# Nanobody design against protein adenylyltransferase from Methanomicrobiales

Target sequence: MTESQSIKEDVLAKLKVHLPELRERFGIETIGIFGSVSRGEDRPESDVDVLYTFRPGESTLANLVSLGAYLEELFGRKVDLIAERSLSPYIRSEVIAEVVMI

Starting nanobody, numbered sequentially along the chain: DVQLVESGGGLVQPGGSLRLSCAASGRTDSILAVGWFRQAPGKEREFVVAIYWEGGDYDAVSLEGRFTISRDNAKNTVYLQINSLRPEDTAVYYCASMVSFRPDGFLSPEGYDYWGQGTLVTVSS

Every structure and every effect on binding described here is a computed prediction, not a measurement.

## Tyrosine 58 to asparagine

Swapping the binder's tyrosine 58 to asparagine gives a far better predicted binder. This mutant becomes the template, the design on which further swaps are made and judged.

Position 58 lies in the CDR2 loop, and neither side chain keeps a stable contact with the target. Nearby, binder Tyr52 gains packing against target Ser59. A smaller residue may let the loop settle differently, though the contacts hardly explain so large a gain.

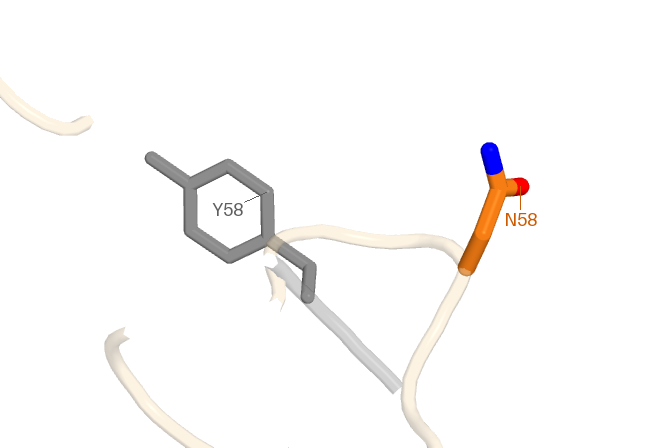
Tyrosine 58 (gray) to asparagine (orange), with the old binder laid onto the new pose and no target residue (blue in other close-ups) near enough to draw. In every panel, a dashed line is a polar contact in that particular model; the text goes by what most predictions agree on, which may be fewer bonds.

## Aspartate 104 to tyrosine

With aspartate 104 changed to tyrosine in CDR3, the mutant is a poorer predicted binder, and the template stands.

Neither residue touches the target consistently in this comparison. Binder Arg102, however, stops packing against target Asp80, so the bulky ring may be disturbing its neighbours in the loop.

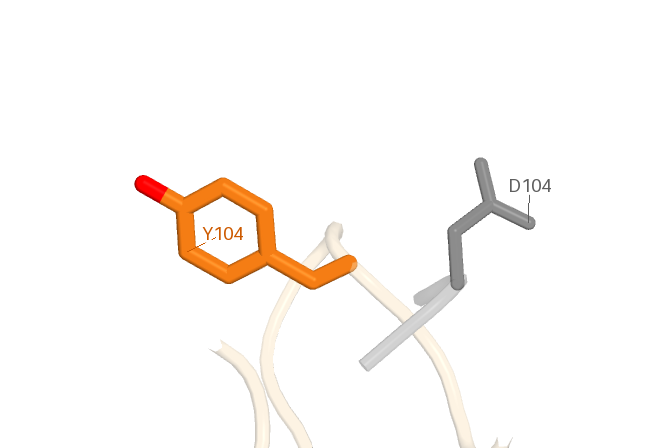
Aspartate 104 to tyrosine, with no target residue close enough to show.

## Serine 108 to arginine

Serine 108 to arginine, also in CDR3, makes a better predicted binder and joins Asn58 in the template.

A small hydroxyl side chain gives way to a long, positively charged one, yet neither has a lasting partner on the target. The contacts leave this improvement unexplained.

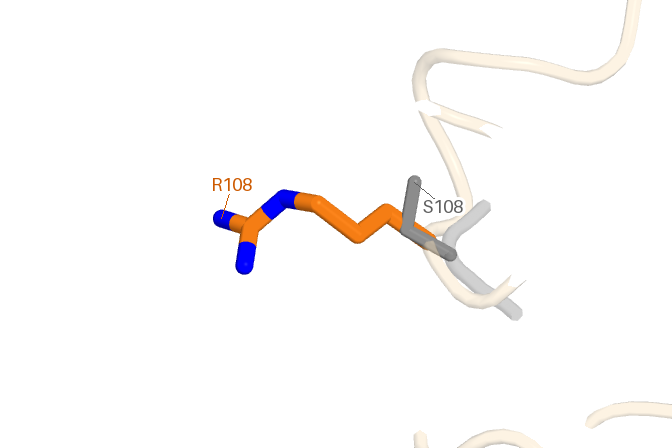
Serine 108 to arginine, with no target residue within drawing range.

## Aspartate 104 to tyrosine, alongside Arg108

On the template carrying Arg108, aspartate 104 to tyrosine yields a far poorer predicted binder. The aspartate stays.

Here binder Asp104 forms a salt bridge with target Lys78. Neutral tyrosine cannot replace that pairing and only grazes target Ala69, while binder Pro103 loses its packing against target Val79. The broken bridge may explain the heavier penalty. Since the swap also hurt when there was no steady bridge to break, the ring probably suits this loop poorly as well.

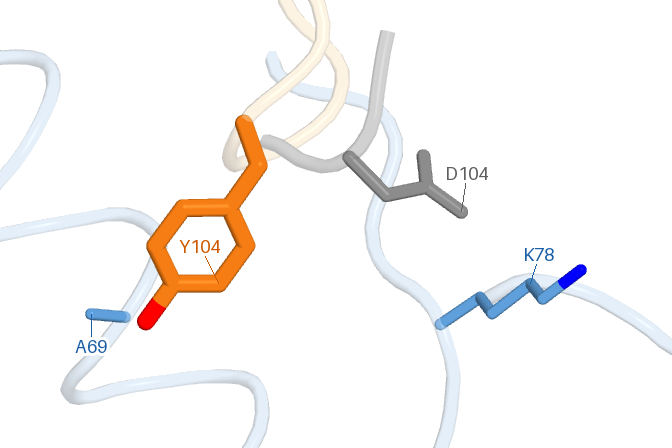
Aspartate 104 to tyrosine, beside target Ala69 and Lys78.

## Proline 103 to glutamate

The mutant taking proline 103 to glutamate is a much poorer predicted binder and is set aside.

In the template, this CDR3 proline rests against target Gly68 and Glu72 on a helix and Val79 on a strand. The mutant cannot be placed reliably on the target, so its contacts are unknown. Plausibly, glutamate both loosens a loop that proline had stiffened and brings a negative charge close to target Glu72.

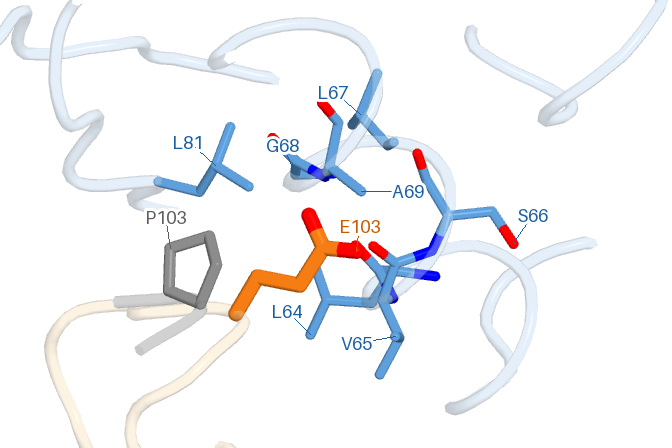
Proline 103 to glutamate, with the mutant laid onto the earlier pose near target Leu64, Val65, Gly68, Ala69 and Leu81.

## Arginine 27 to lysine

In CDR1, arginine 27 to lysine produces a poorer predicted binder, so the template keeps arginine.

Binder Arg27 hydrogen-bonds to the backbone of target Ser86 and Leu87 and lies against Pro89, despite the like charge of target Arg92 nearby. Lysine merely brushes target Ser88. Because the charge is unchanged, the loss probably reflects arginine's longer reach and its flat guanidinium group, which can donate hydrogen bonds to neighbouring carbonyls.

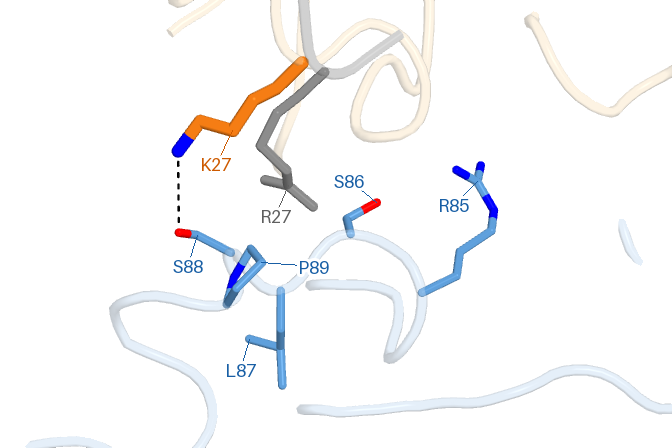
Arginine 27 to lysine, next to the target stretch from Arg85 to Pro89.

## Arginine 102 to histidine

Changing arginine 102 to histidine in CDR3 leaves a far poorer predicted binder, and the swap is dropped.

Binder Arg102 both packs against target Asp80 and forms a salt bridge with it. Histidine, shorter and mostly neutral, keeps only the packing. Hydrogen bonds also disappear between binder Ser100 and target Asp80, and between binder Arg27 and the backbone of target Ser86. The charge pair seems important, although these other losses may share the blame.

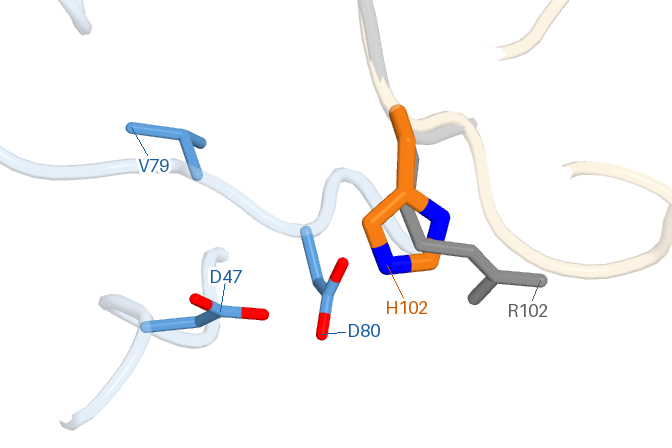
Arginine 102 to histidine, with target Asp47, Val79 and Asp80.

## Arginine 27 to isoleucine and phenylalanine 101 to leucine

This mutant combines arginine 27 to isoleucine in CDR1 with phenylalanine 101 to leucine in CDR3. It is a far poorer predicted binder, and neither swap is kept.

In the template, binder Phe101 nestles against target Leu64, Val65 and Leu81, and its backbone hydrogen-bonds to that of Leu81. No dependable complex emerges for the mutant. Leucine may cover this hydrophobic patch less fully, and isoleucine cannot make Arg27's side-chain hydrogen bonds to the target backbone. The two effects cannot be separated.

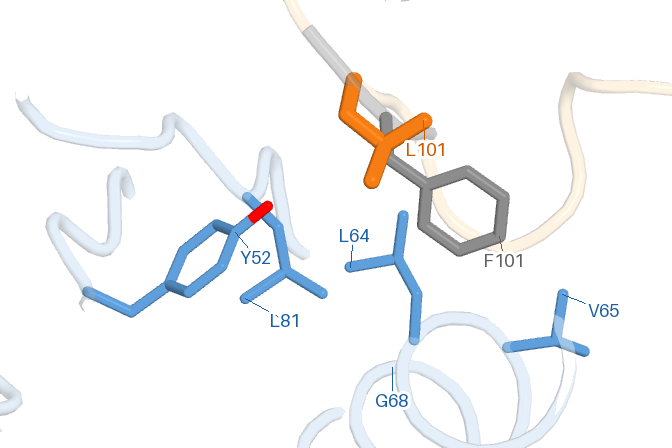
Phenylalanine 101 to leucine, among target Tyr52, Leu64, Val65, Gly68 and Leu81.

## Aspartate 59 to glutamate and phenylalanine 101 to isoleucine

Together, aspartate 59 to glutamate in CDR2 and phenylalanine 101 to isoleucine make a much poorer predicted binder. The template is unchanged.

Binder Asp59 touches target Leu61 and hydrogen-bonds to its backbone, a geometry that the longer glutamate might upset. Isoleucine at 101 is still hydrophobic, but it branches near the backbone and lacks the broad aromatic face. The mutant's position on the target is uncertain, and either swap could be responsible.

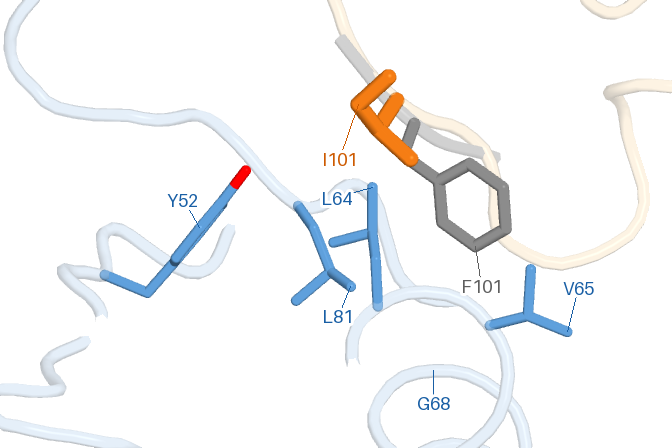
Phenylalanine 101 to isoleucine, facing target Tyr52, Leu64, Val65, Gly68 and Leu81.

## Phenylalanine 101 to lysine

Phenylalanine 101 to lysine, made alone, results in a far poorer predicted binder, and phenylalanine remains.

Again there is no trustworthy model of the complex, but this time the loss belongs to position 101. Lysine would replace the ring with a flexible, charged chain among target Leu64, Val65 and Leu81. Those side chains offer a charge nothing in return for the water it sheds, which is the likely problem.

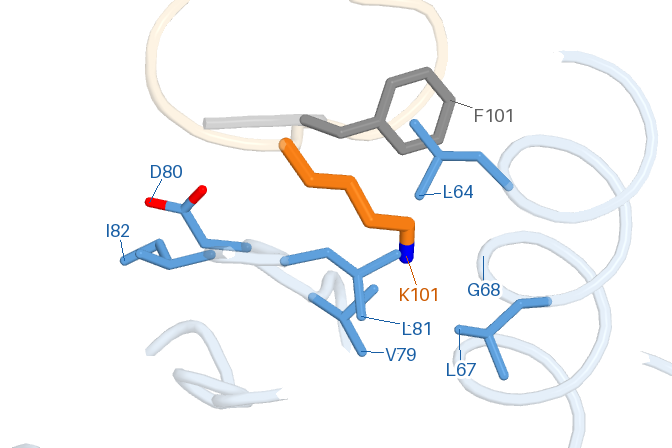
Phenylalanine 101 to lysine, with the mutant laid onto the earlier pose near target Leu64, Leu67, Gly68 and Val79 to Ile82.

## Arginine 102 to leucine

When arginine 102 goes to leucine, the mutant is a far poorer predicted binder and is not carried forward.

Leucine has neither a charge nor a side-chain hydrogen-bond donor for target Asp80, arginine's salt-bridge partner. The mutant finds no convincing placement, so the explanation is an inference: as with histidine, losing the positive charge beside this acid appears costly.

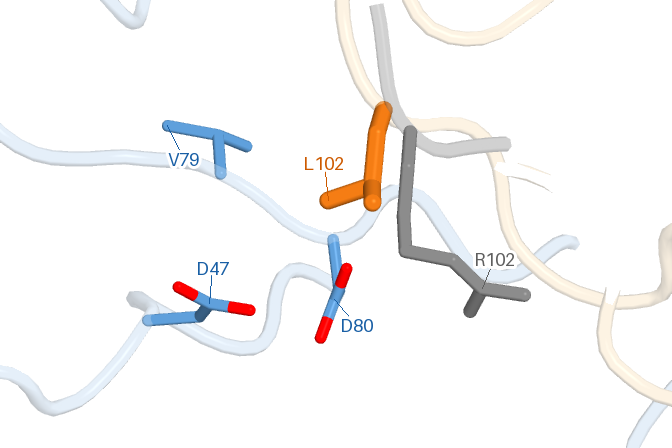
Arginine 102 to leucine, near target Asp47, Val79 and Asp80.

## Aspartate 59 to tyrosine and valine 99 to arginine

Pairing aspartate 59 to tyrosine in CDR2 with valine 99 to arginine in CDR3 gives a better predicted binder. Both swaps enter the template.

Neither new side chain does much directly. Binder Tyr59 only skims target Leu61, giving up aspartate's hydrogen bond to its backbone. Binder Arg99 has no regular contact, whereas valine lightly touched target Ser86.

Elsewhere, binder Asp57 takes over the bond to the Leu61 backbone and packs against target Thr60 and Leu61. In CDR1, Arg27 and Ser30 lose their contacts with target Ser86. The new CDR2 arrangement may outweigh those losses, but neither swap can be credited alone.

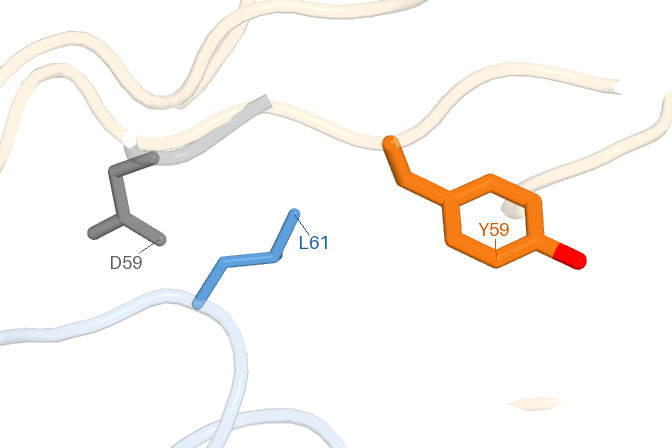
Aspartate 59 to tyrosine beside target Leu61, with the old binder laid onto the new pose.

## Aspartate 57 to serine and serine 100 to aspartate

Aspartate 57 to serine in CDR2, with serine 100 to aspartate in CDR3, makes a far poorer predicted binder. Both are discarded.

Binder Ser100 hydrogen-bonds to target Asp80 and sits against Ile82, so aspartate here would probably set two negative charges side by side. Serine at 57 may also be too short to keep the contacts with target Thr60 and Leu61. With two swaps and no reliable structure, the cause stays open.

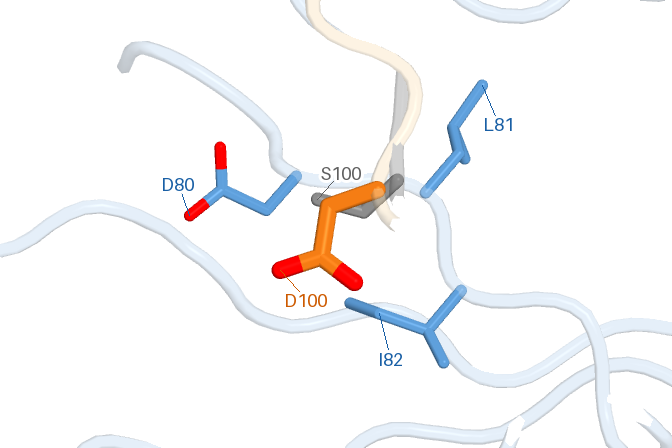
Serine 100 to aspartate, alongside target Asp80, Leu81 and Ile82.

## Proline 103 to threonine and phenylalanine 106 to leucine

Two CDR3 swaps, proline 103 to threonine and phenylalanine 106 to leucine, add up to a much poorer predicted binder. The template takes neither.

Binder Thr103 still touches target Glu72 and gains hydrogen bonds to the backbone of Val79, but loses proline's packing against Gly68 and Val79. Binder Leu106 meets target Leu61, as phenylalanine did. Meanwhile, binder Arg102 loses both its packing and its salt bridge with target Asp80. The loop seems to rearrange at a cost that the new hydrogen bonds do not repay, though either swap could drive this.

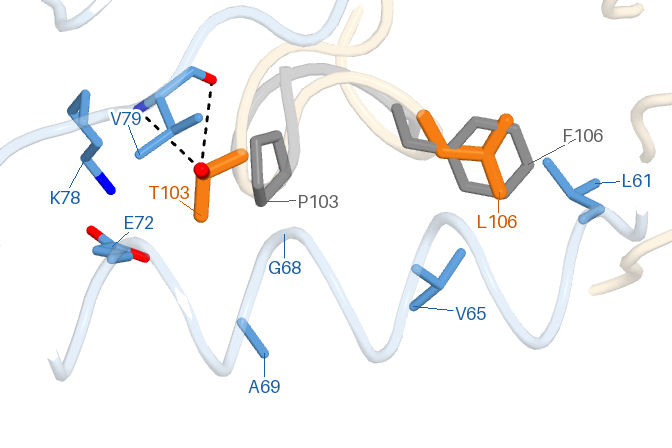
Proline 103 to threonine and phenylalanine 106 to leucine, with target residues including Leu61, Gly68, Glu72 and Val79.

## Tyrosine 52 to alanine and aspartate 57 to tyrosine

The CDR2 mutant carrying tyrosine 52 to alanine and aspartate 57 to tyrosine is a far poorer predicted binder, so the template holds.

Binder Tyr52 hydrogen-bonds to target Ser59 and lies along Ser59, Thr60 and Leu61, while alanine reaches only Leu61. Binder Tyr57 touches target Ala62 in place of Thr60 and Leu61, forfeiting the backbone hydrogen bond.

Binder Tyr59 gains packing against target Leu61, but binder Glu54 loses its bond to target Ser59, and binder Pro103 its contact with target Val79. Jointly, the swaps appear to dismantle a polar network that the new packing cannot replace.

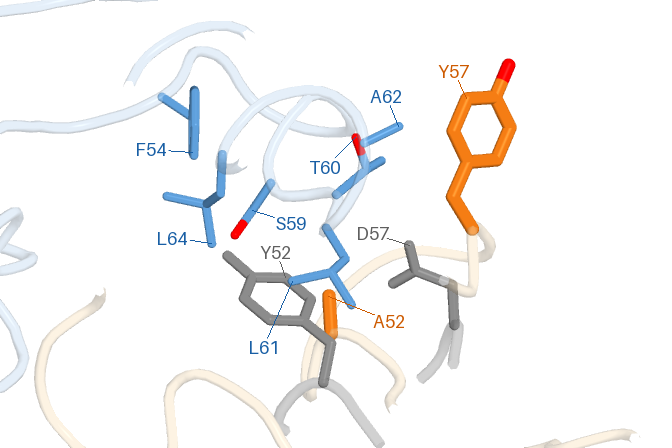
Tyrosine 52 to alanine and aspartate 57 to tyrosine, by target Phe54, Ser59 to Ala62, and Leu64.

## Alanine 33 to glutamine

After the swap of alanine 33 to glutamine in CDR1, the mutant is about as good a predicted binder as the template, which retains alanine.

Alanine has no persistent target contact, and glutamine just reaches target Leu61. Binder Phe106 shifts from target Leu61 to Val65, binder Asp57 loses its packing against target Thr60, and binder Asp104 is no longer near the like charge of target Glu72. These small gains and losses may cancel.

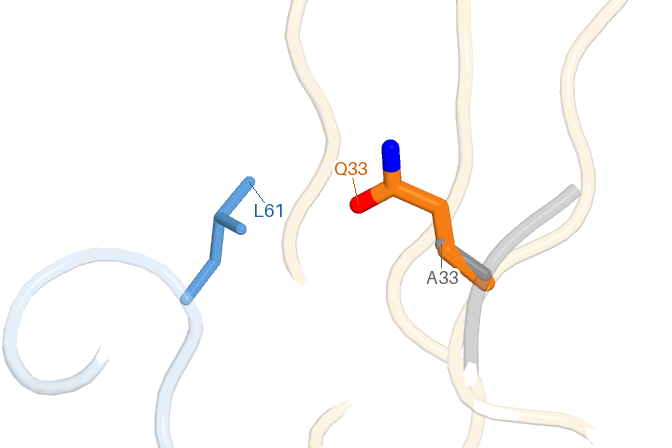
Alanine 33 to glutamine, close to target Leu61.

## Arginine 102 to asparagine

Taking arginine 102 to asparagine gives a poorer predicted binder, and arginine stays.

The salt bridge and packing with target Asp80 are lost, and asparagine instead hydrogen-bonds to the backbone of target Val79. That partial compensation may be why it costs less than histidine or leucine, although those were tried on an earlier template.

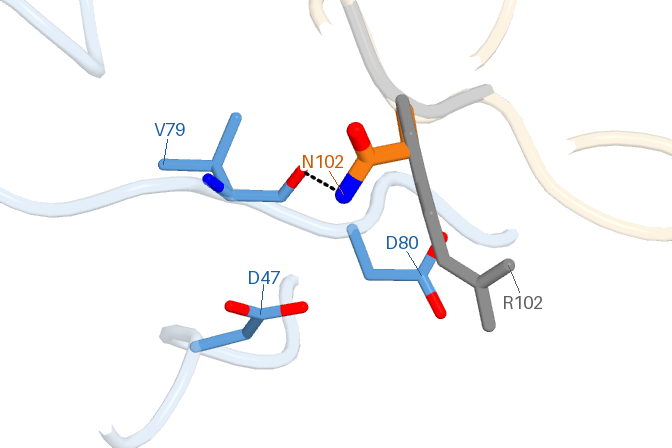
Arginine 102 to asparagine, shown with target Asp47, Val79 and Asp80.

## The final design

The best design carries tyrosine 58 to asparagine, aspartate 59 to tyrosine, valine 99 to arginine and serine 108 to arginine. It is a far better predicted binder than the starting nanobody, and its interface is modelled with confidence.

Final sequence: DVQLVESGGGLVQPGGSLRLSCAASGRTDSILAVGWFRQAPGKEREFVVAIYWEGGDNYAVSLEGRFTISRDNAKNTVYLQINSLRPEDTAVYYCASMRSFRPDGFLRPEGYDYWGQGTLVTVSS

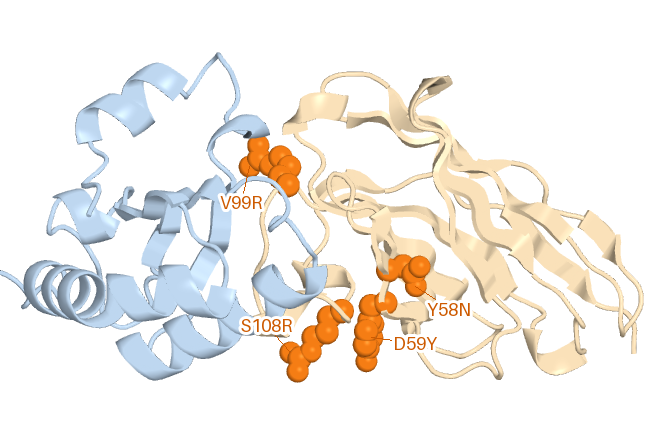
The whole final complex, with the target pale blue, the binder pale orange and the side chains that differ from the start as orange spheres.

## What this target wants from a binder

In CDR3, the predictions favor phenylalanine at 101 for the hydrophobic patch of target Leu64, Val65 and Leu81, and arginine at 102 for target Asp80. They also favor a compact proline at 103, against the target's helix and strand, and aspartate at 104, within reach of target Lys78. Single swaps support each choice. The case for a small hydrogen-bond donor at 100 and an aromatic ring at 106 is weaker, resting on contacts and paired swaps.

In CDR2, the favored arrangement has Tyr52, Glu54 and Asp57 supplying hydrogen bonds and packing to target Ser59 through Leu61. In CDR1, arginine at 27, beside target Ser88 and Pro89, is preferred even to lysine.

The predictions argue against lysine at 101, loss of the positive charge at 102, an acid at 103 and a bulky ring at 104. More tentatively, they disfavor an acid at 100 and removal of CDR2's hydrogen bonds. The predicted gains come from Asn58, Arg108 and the pair of Tyr59 and Arg99, all of which touch the target little or not at all. The favored approach is therefore to preserve the central contacts and vary the positions around them.